User: The target is a Helitron helicase-like domain-containing protein from Araneus ventricosus.

Target sequence: MQGFLEGDQHWYDTLNETIQTRAPFQLRLLFATICGFGKVNNIPELWFRYKDALSEDFVRQYSEDSGPQYALAEIEEFLKYYNSNS

Starting minibinder: NPRLRRLRGDVKDYEIMIRIGKDKKADVKASGDPKAAKKLRNINRFLARSKGERKKYAFKEKEAVKEAKAKGESLQ

A model of the two together, with the target as the first chain:
């Protein structure tokens, strides 16, 4: 009955399929959708696995140290939108 | 054809987002959550936007296929 434990393997499969051909912005939008509406058991593990792909443009624009922080900020803005009142 | 591949990827990503949103909507409807009405409004807004974006990119992809055919370019 592994489905009751809500394993994250299908999220990894989804992100692995998209990572090779999508721009980082589109990946962040999809990642935010998964985190905001999906059933994710281990969000930190999902983030750490895809951090580089999610941050690629910001790392290039800013730095290795701050790029991921900008990526997280954008993902958080999408999540705020999903949970906004009205 | 890079433009066609980009447009097809966009359509597919919005299809994934729509499926995720629909699954969440079913869960919220079944949940008995006292905040279900607010959550459903947020999900319905998200679904309406995602479906609109999918339609936009699907239309652009069909137009790009017609243009590629007219120019003798790859359809892949």
């Amino acid at each position: 009955m592994q489905g009751f434990l809500e394993g994250d393997q299908h999220w990894y499969d989804t992100l692995n399929e998209t990572i090779q051909t999508r721009a980082p912005f589109q990946l962040r939008l999809l990642f935010a959708t998964i985190c905001g509406f999906g059933k994710v058991n281990n969000i930190p593990e999902l983030w750490f696995r895809y951090k580089d792909a999610l941050s690629e443009d910001f790392v290039r624009q800013y730095s290795e140290d701050s790029g991921p922080q900008y990526a997280l900020a954008e993902i958080e803005e999408f999540l705020k939108y999903y949970n906004s009142n009205s | 054809n890079p433009r066609l591949r980009r447009l097809r990827g966009d359509v597919k990503d919005y299809e994934i987002m729509i499926r995720i949103g629909k699954d969440k909507k079913a869960d919220v409807k079944a949940s008995g959550d006292p905040k279900a009405a607010k959550k459903l409004r947020n999900i319905n807004r998200f679904l309406a936007r995602s479906k609109g974006e999918r339609k936009k990119y699907a239309f652009k992809e069909k137009e790009a296929v017609k243009e590629a055919k007219a120019k003798g370019e790859s359809l892949q």

All structures and effects on binding here are computed predictions, not measurements.

Are the binder edits K12N, D13A and N42L tolerated together without loss of affinity?

Reply: No, predicted affinity falls far below that of the reference, the best design so far. The edits remove salt bridges from binder Lys12 and Asp13 to target Glu17 and Arg22, respectively, plus Asn42's hydrogen bonds to the target backbone at Tyr82 and Ser84. No reliable pose emerges, and any of these losses could be responsible.

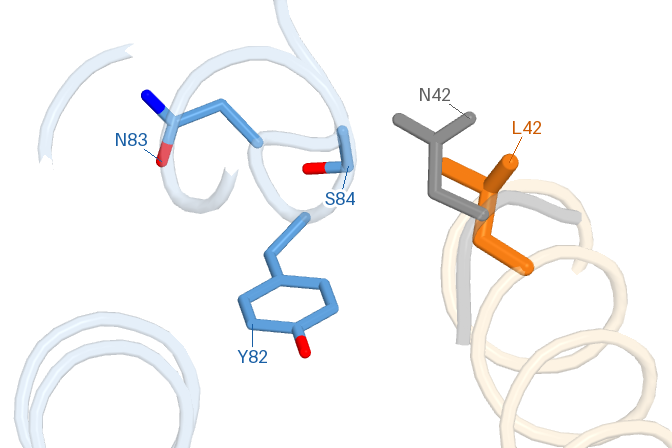
N42L near target Tyr82, Asn83 and Ser84, with the old side chain gray, the new one orange and target residues blue. These views use one predicted model apiece and draw its polar contacts as dashes; some don't hold up in repeat predictions, and the text doesn't count them.

User: True or false: the D13S, I43L, R45K variant binds less tightly than the reference.

Reply: True, it is predicted to bind less tightly. Ser13 cannot keep the salt bridge to target Arg22. Lys45 makes no lasting contact, whereas Arg45 hydrogen-bonds to target Ser84 and the Tyr81 backbone. Leu43 preserves the contact with target Phe37, making it the least likely culprit.

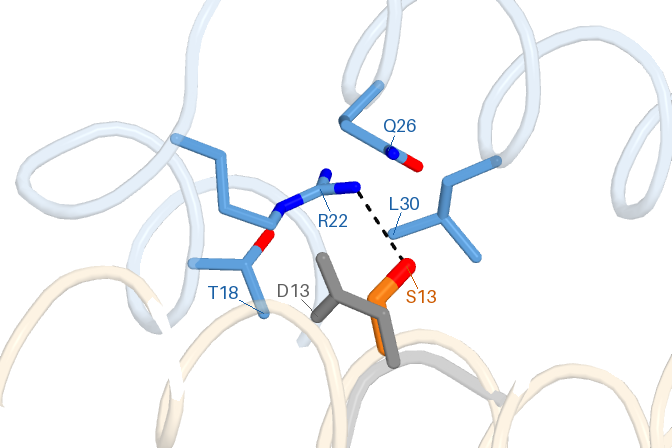
D13S with target Thr18, Arg22, Gln26 and Leu30.

User: Does K12M with K24W make the association less stable?

Reply: Yes, the modelled association is much less stable, with no dependable pose. Met12 cannot form a salt bridge with target Glu17, and tryptophan may be too bulky where Lys24 lies against target Phe37.

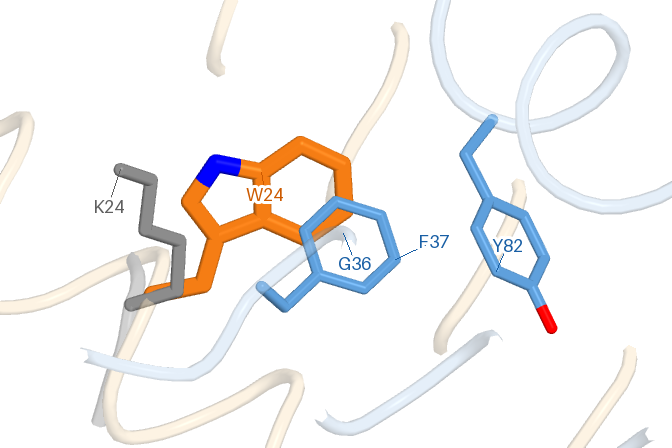
K24W overlaid on the reference pose, near target Gly36, Phe37 and Tyr82.

User: Should I20T with N42V be avoided?

Reply: Yes, predicted binding drops. The smaller, more polar Thr20 still meets target Thr33 and Phe37 but loses Trp11. Val42 touches target Tyr82, Asn85 and Ser86, yet its side chain cannot supply asparagine's hydrogen bonds.

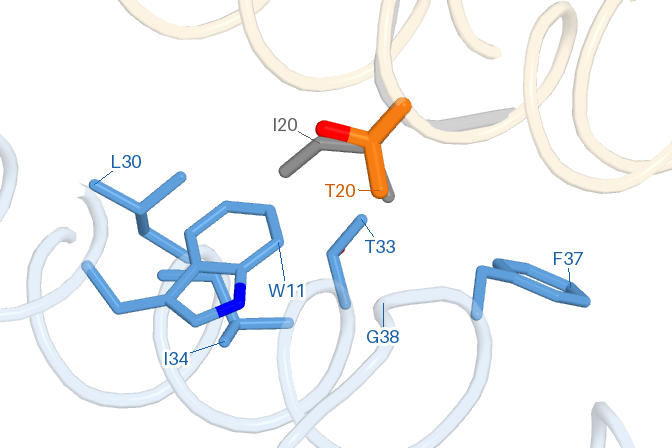
I20T among target Trp11, Leu30, Thr33, Ile34, Phe37 and Gly38.

User: Comment on whether K24I with R45H favours or disfavours binding.

Reply: The pair strongly disfavours predicted binding, and no credible pose is found. Histidine probably lacks the reach for Arg45's hydrogen bonds to target Tyr81 and Ser84, though branched isoleucine may also fit poorly beside target Phe37.

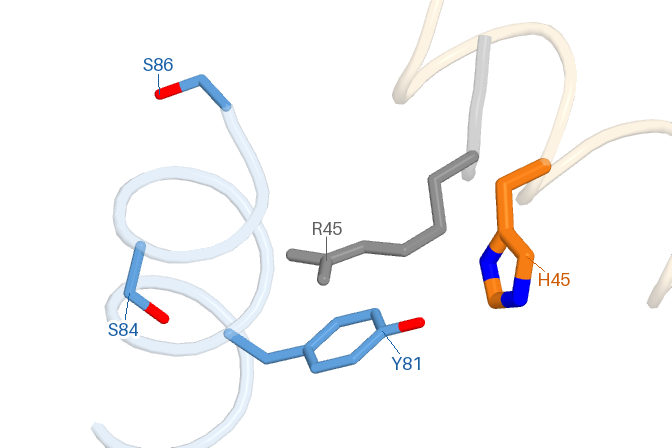
R45H near target Tyr81, Ser84 and Ser86.

User: Are R6Q and K38Q tolerated without loss of affinity?

Reply: Yes, and predicted affinity even improves, so this variant becomes the reference. Binder position 6 has no persistent contact before or after. Gln38 stays against target Asn85, though without lysine's hydrogen bond in this model. Both edits remove positive charge, but the contacts do not explain the gain.

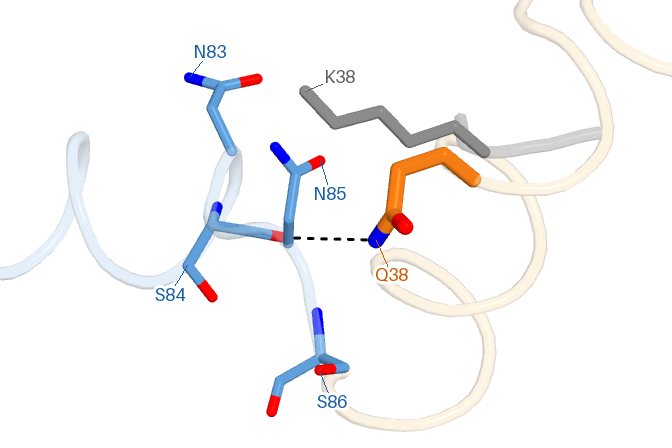
K38Q beside target Asn83, Ser84, Asn85 and Ser86.

User: True or false: the D10N, Y14K variant binds less tightly than the reference.

Reply: False; it is predicted to bind more tightly, and both edits are kept. On the binder's first helix, Asp10 only grazes target Gln26, while Asn10 hydrogen-bonds to it. Lys14 gives up most of tyrosine's contact with target Leu29. The new bond may outweigh that loss, although neither edit is tested alone.

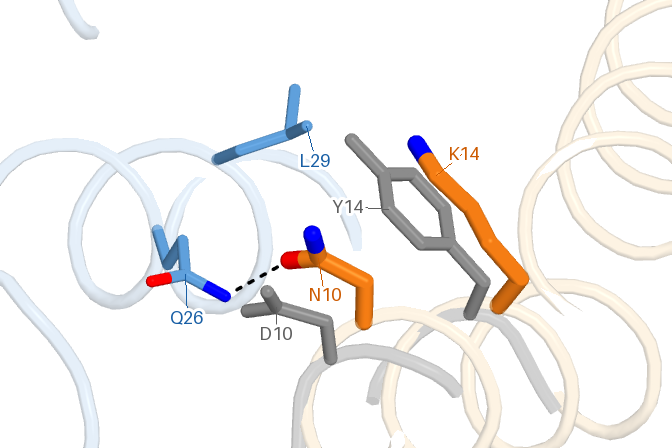
Y14K and D10N with target Gln26 and Leu29.

User: Does I43L with R49D make the association less stable?

Reply: No, the computed association becomes more stable, making this the new reference. Leu43 keeps the contact with target Phe37. Arg49 hydrogen-bonds to target Tyr81, whereas the shorter Asp49 bonds to and rests against Tyr82.

Binder Arg45 also gains contact with target Tyr82, and binder Phe46 with target Phe78. This closer fit of the second helix may offset the loss of Asn10's bond to target Gln26 and Met17's contact with target Leu29.

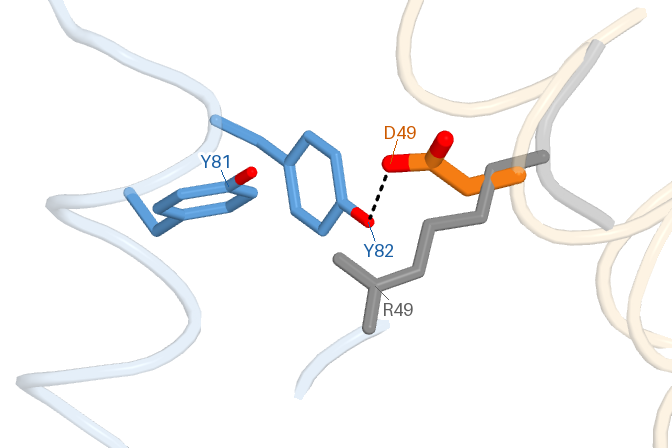
R49D beside target Tyr81 and Tyr82.

User: Should G9W with Q38H be avoided?

Reply: Yes, binding is expected to drop. Trp9 lies against target Thr21 and Arg22 but loses Gly9's backbone hydrogen bond to Arg22. In the current reference, Gln38 hydrogen-bonds to target Asn85 and the Ser84 backbone; His38 bonds only to the Asn85 backbone. The added bulk apparently does not compensate.

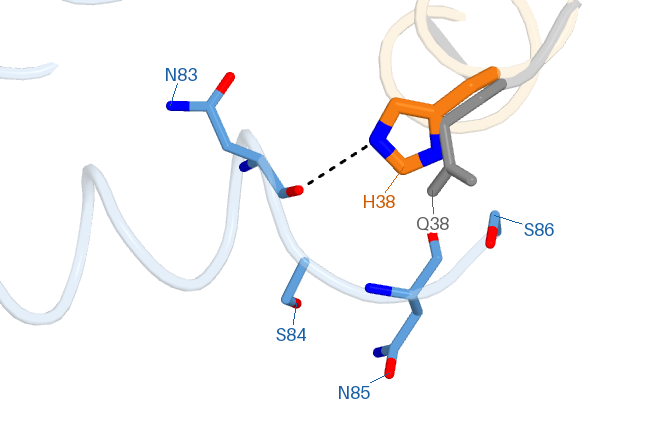
Q38H with target Asn83, Ser84, Asn85 and Ser86.

User: Comment on whether N42H with F46L favours or disfavours binding.

Reply: It heavily disfavours binding in the prediction, leaving the pose uncertain. Binder Phe46 nestles among target Thr33, Phe37, Phe78 and Tyr82, a largely aromatic patch that leucine may underfill. Histidine may also fail to reproduce Asn42's bonds to the target backbone.

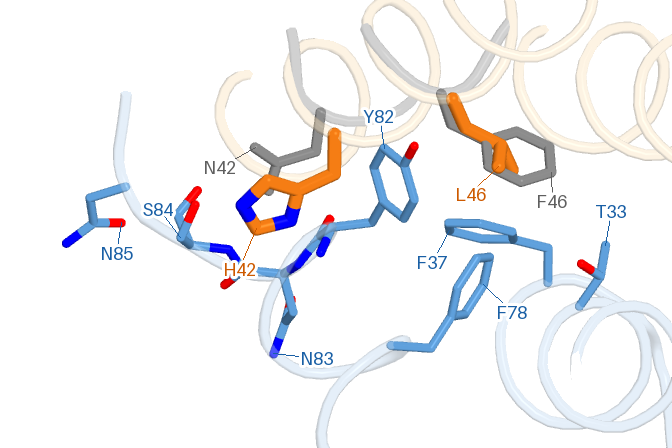
N42H and F46L overlaid on the reference pose, with target Thr33, Phe37, Phe78, Tyr82, Asn83, Ser84 and Asn85.

User: Are S50T, E53L and Y57W tolerated without loss of affinity?

Reply: Yes, modelled affinity even rises, and all three carry forward. Binder positions 50 and 53 make no stable target contact, and either ring at 57 merely brushes target Gln26. The effect may be indirect: on the first helix, Asn10 now touches target Gln26, Lys14 hydrogen-bonds to it, and Met17 regains target Leu29.

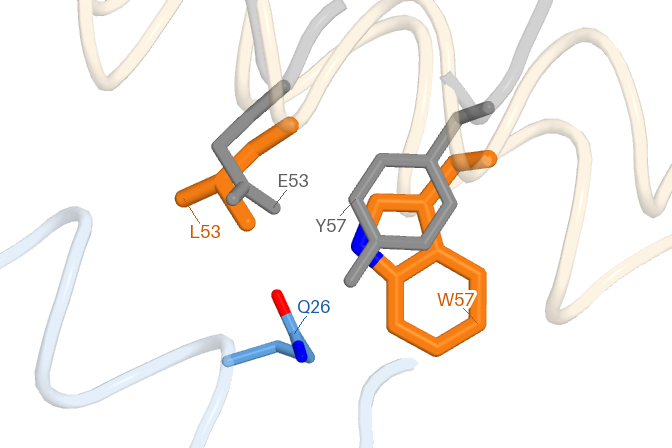
Y57W and E53L with target Gln26.

User: True or false: the Q38E, D49R variant binds less tightly than the reference.

Reply: True, predicted binding is far weaker. Glu38 loses the hydrogen bond to target Asn85, perhaps because its carboxylate cannot donate one. Restoring Arg49 trades the bond to target Tyr82 for contact with Tyr81, and binder Asn42 and Arg45 also stop resting against Tyr82.

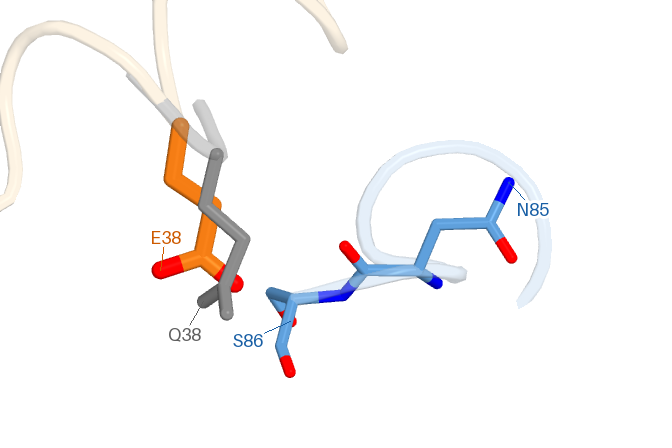
Q38E near target Asn85 and Ser86.

User: Does K24E with R45W make the association less stable?

Reply: Yes, it is predicted to be far less stable. Glu24 keeps the contact with target Phe37 and adds a salt bridge to target Lys39. However, Trp45 abandons arginine's contacts with target Tyr81, Tyr82 and Ser84 to lie against Asn85. The pose shifts, and binder Phe46 loses target Phe78. The new salt bridge does not rescue the pair.

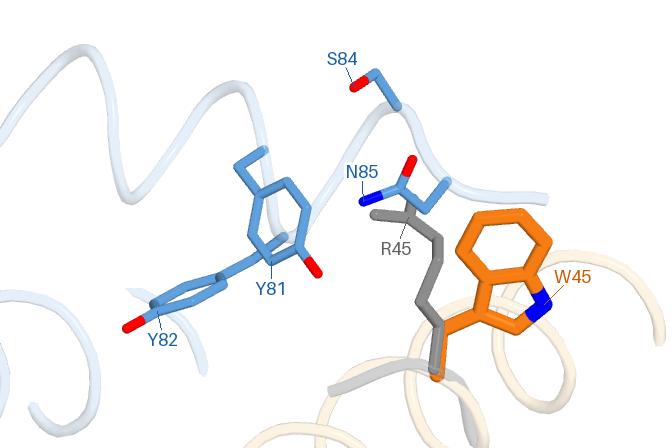
R45W with target Tyr81, Tyr82, Ser84 and Asn85.

User: Should I20V with R45Y be avoided?

Reply: Yes, computed binding falls sharply, with no trustworthy pose. Binder Ile20 sits among target Trp11, Thr33, Ile34 and Phe37, where the smaller valine could leave a gap. Tyrosine lacks Arg45's charge and flexible hydrogen-bonding reach.

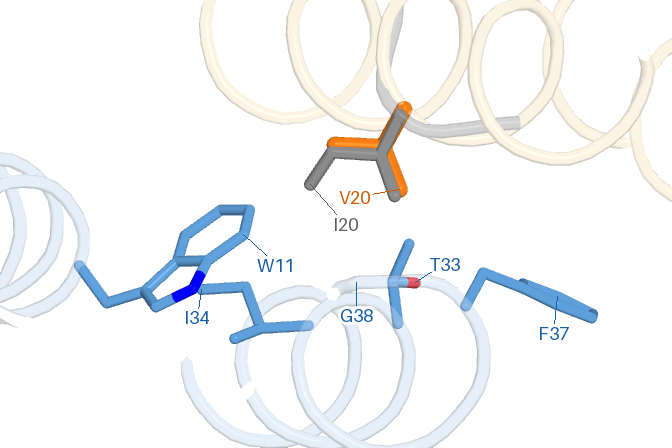
I20V overlaid on the reference pose, among target Trp11, Thr33, Ile34, Phe37 and Gly38.

User: Comment on whether I20T with N42V favours or disfavours binding in the current reference.

Reply: It disfavours predicted binding again, this time severely and without a settled pose. As before, the pair shrinks a hydrophobic side chain facing target Trp11 and removes hydrogen bonds to the target backbone. The edits gained since then do not appear to cover these losses.

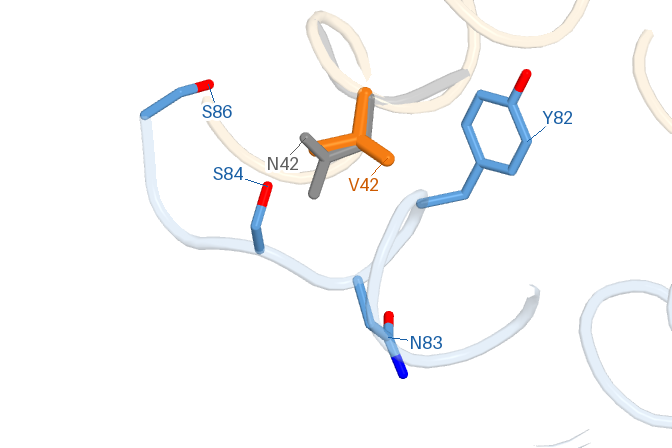
N42V overlaid on the reference pose, near target Tyr82, Asn83, Ser84 and Ser86.

User: Are R41F and R45H tolerated without loss of affinity?

Reply: No, much of the predicted affinity is lost, and no clear pose remains. Phenylalanine cannot replace Arg41's hydrogen bond to the backbone of target Ser86, and His45 again removes the arginine that spans target Tyr81, Tyr82 and Ser84.

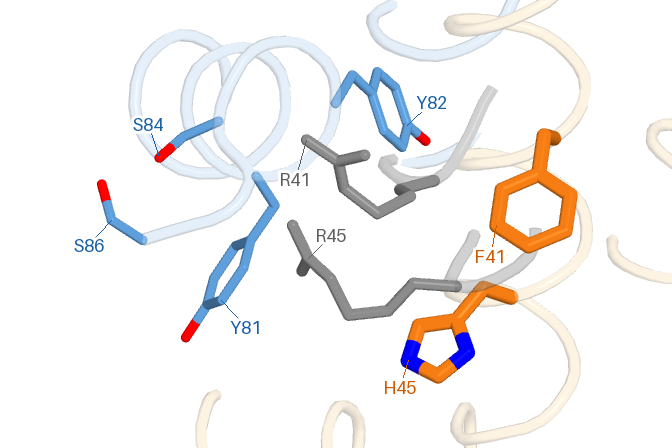
R45H and R41F with target Tyr81, Tyr82, Ser84 and Ser86.

User: True or false: the Q6M, N42T variant binds less tightly than the reference.

Reply: True, it is expected to bind much less tightly. Met6 only skims target Thr21. Thr42 still touches target Tyr82, but hydrogen-bonds to the backbone of Asn85 instead of Tyr82 and Ser84. Binder Arg45 also loses its bond to the target Tyr81 backbone. This suggests that position 42 needs asparagine's geometry as well as polarity.

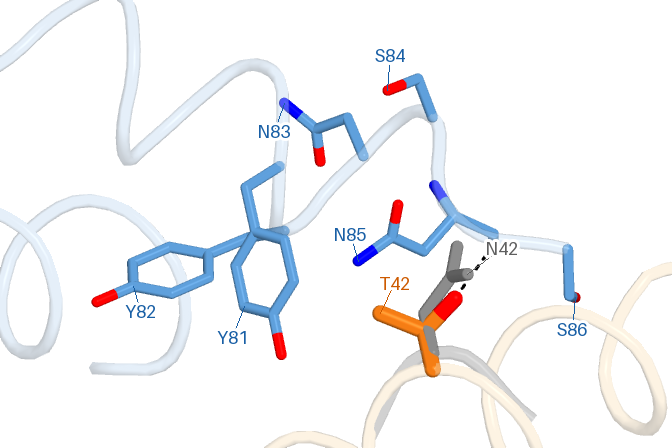
N42T with target Tyr81, Tyr82, Asn83, Ser84, Asn85 and Ser86.

User: Does N10A with R45Q make the association less stable?

Reply: Yes, modelled stability falls steeply. Ala10 retains little of asparagine's contact with target Gln26. Gln45 hardly reaches target Tyr82 and makes neither of arginine's hydrogen bonds, so a shorter, neutral polar side chain seems inadequate here.

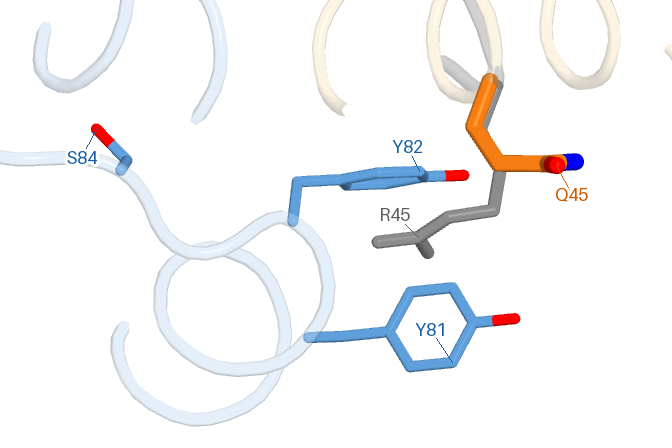
R45Q near target Tyr81, Tyr82 and Ser84.

User: Should the combination of K14L, I20N and N42V be avoided?

Reply: Yes, predicted binding drops greatly, and the pose is unresolved. Leu14 cannot keep lysine's hydrogen bond to target Gln26, Asn20 brings a polar amide to the hydrophobic patch around target Trp11, and Val42 again forfeits the bonds to the target backbone.

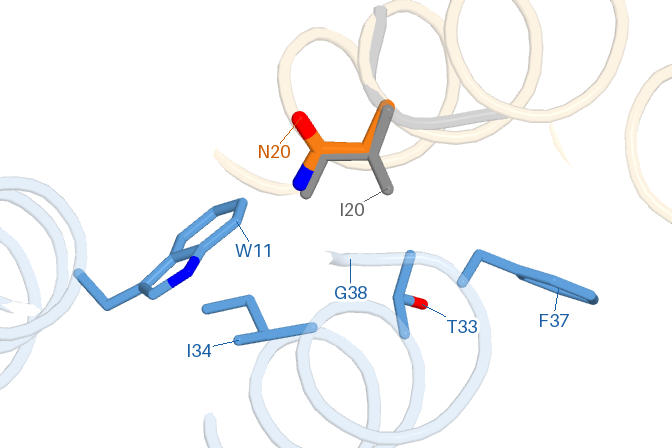
I20N overlaid on the reference pose, among target Trp11, Thr33, Ile34, Phe37 and Gly38.

User: Which design is best overall, and what does this target want from a binder?

Reply: The best carries R6Q, D10N, Y14K, K38Q, I43L, R49D, S50T, E53L and Y57W. It is predicted to bind far better than the starting design, with a confidently modelled interface.

Final binder: NPRLRQLRGNVKDKEIMIRIGKDKKADVKASGDPKAAQKLRNLNRFLADTKGLRKKWAFKEKEAVKEAKAKGESLQ

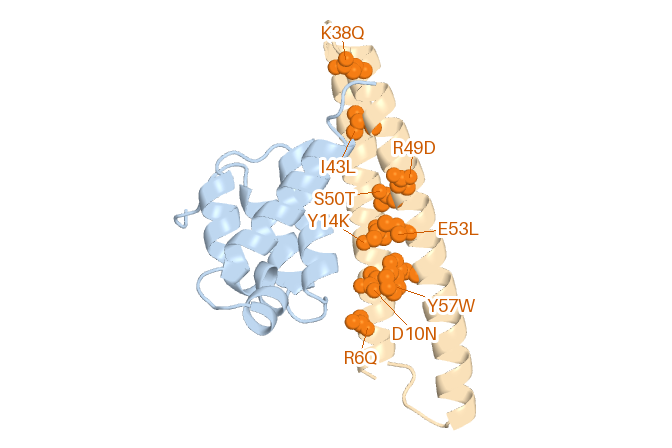
The final complex, with the target pale blue, the binder pale orange and side chains that differ from the start as orange spheres.

The predictions favour a hydrophobic centre: binder Ile20 against target Trp11, Thr33, Ile34 and Phe37, and binder Phe46 against Thr33, Phe37, Phe78 and Tyr82, supported by binder Ile16, Met17, Leu43 and Lys24.

Along the target's end, from Tyr81 to Ser86, they favour precisely placed hydrogen bonds from binder Gln38, Arg41, Asn42, Arg45 and Asp49. On the first helix, they favour Gly9, polar residues at 10 and 14 facing target Gln26, and salt bridges from binder Lys12, Asp13 and Asp27 to target Glu17, Arg22 and Lys39, respectively.

They argue against smaller or polar residues at binder position 20, removing the charges at 12 and 13, and above all replacing Asn42 or Arg45, since every variant that does so fares worse. Because the edits always come in groups, these preferences for individual positions remain inferences.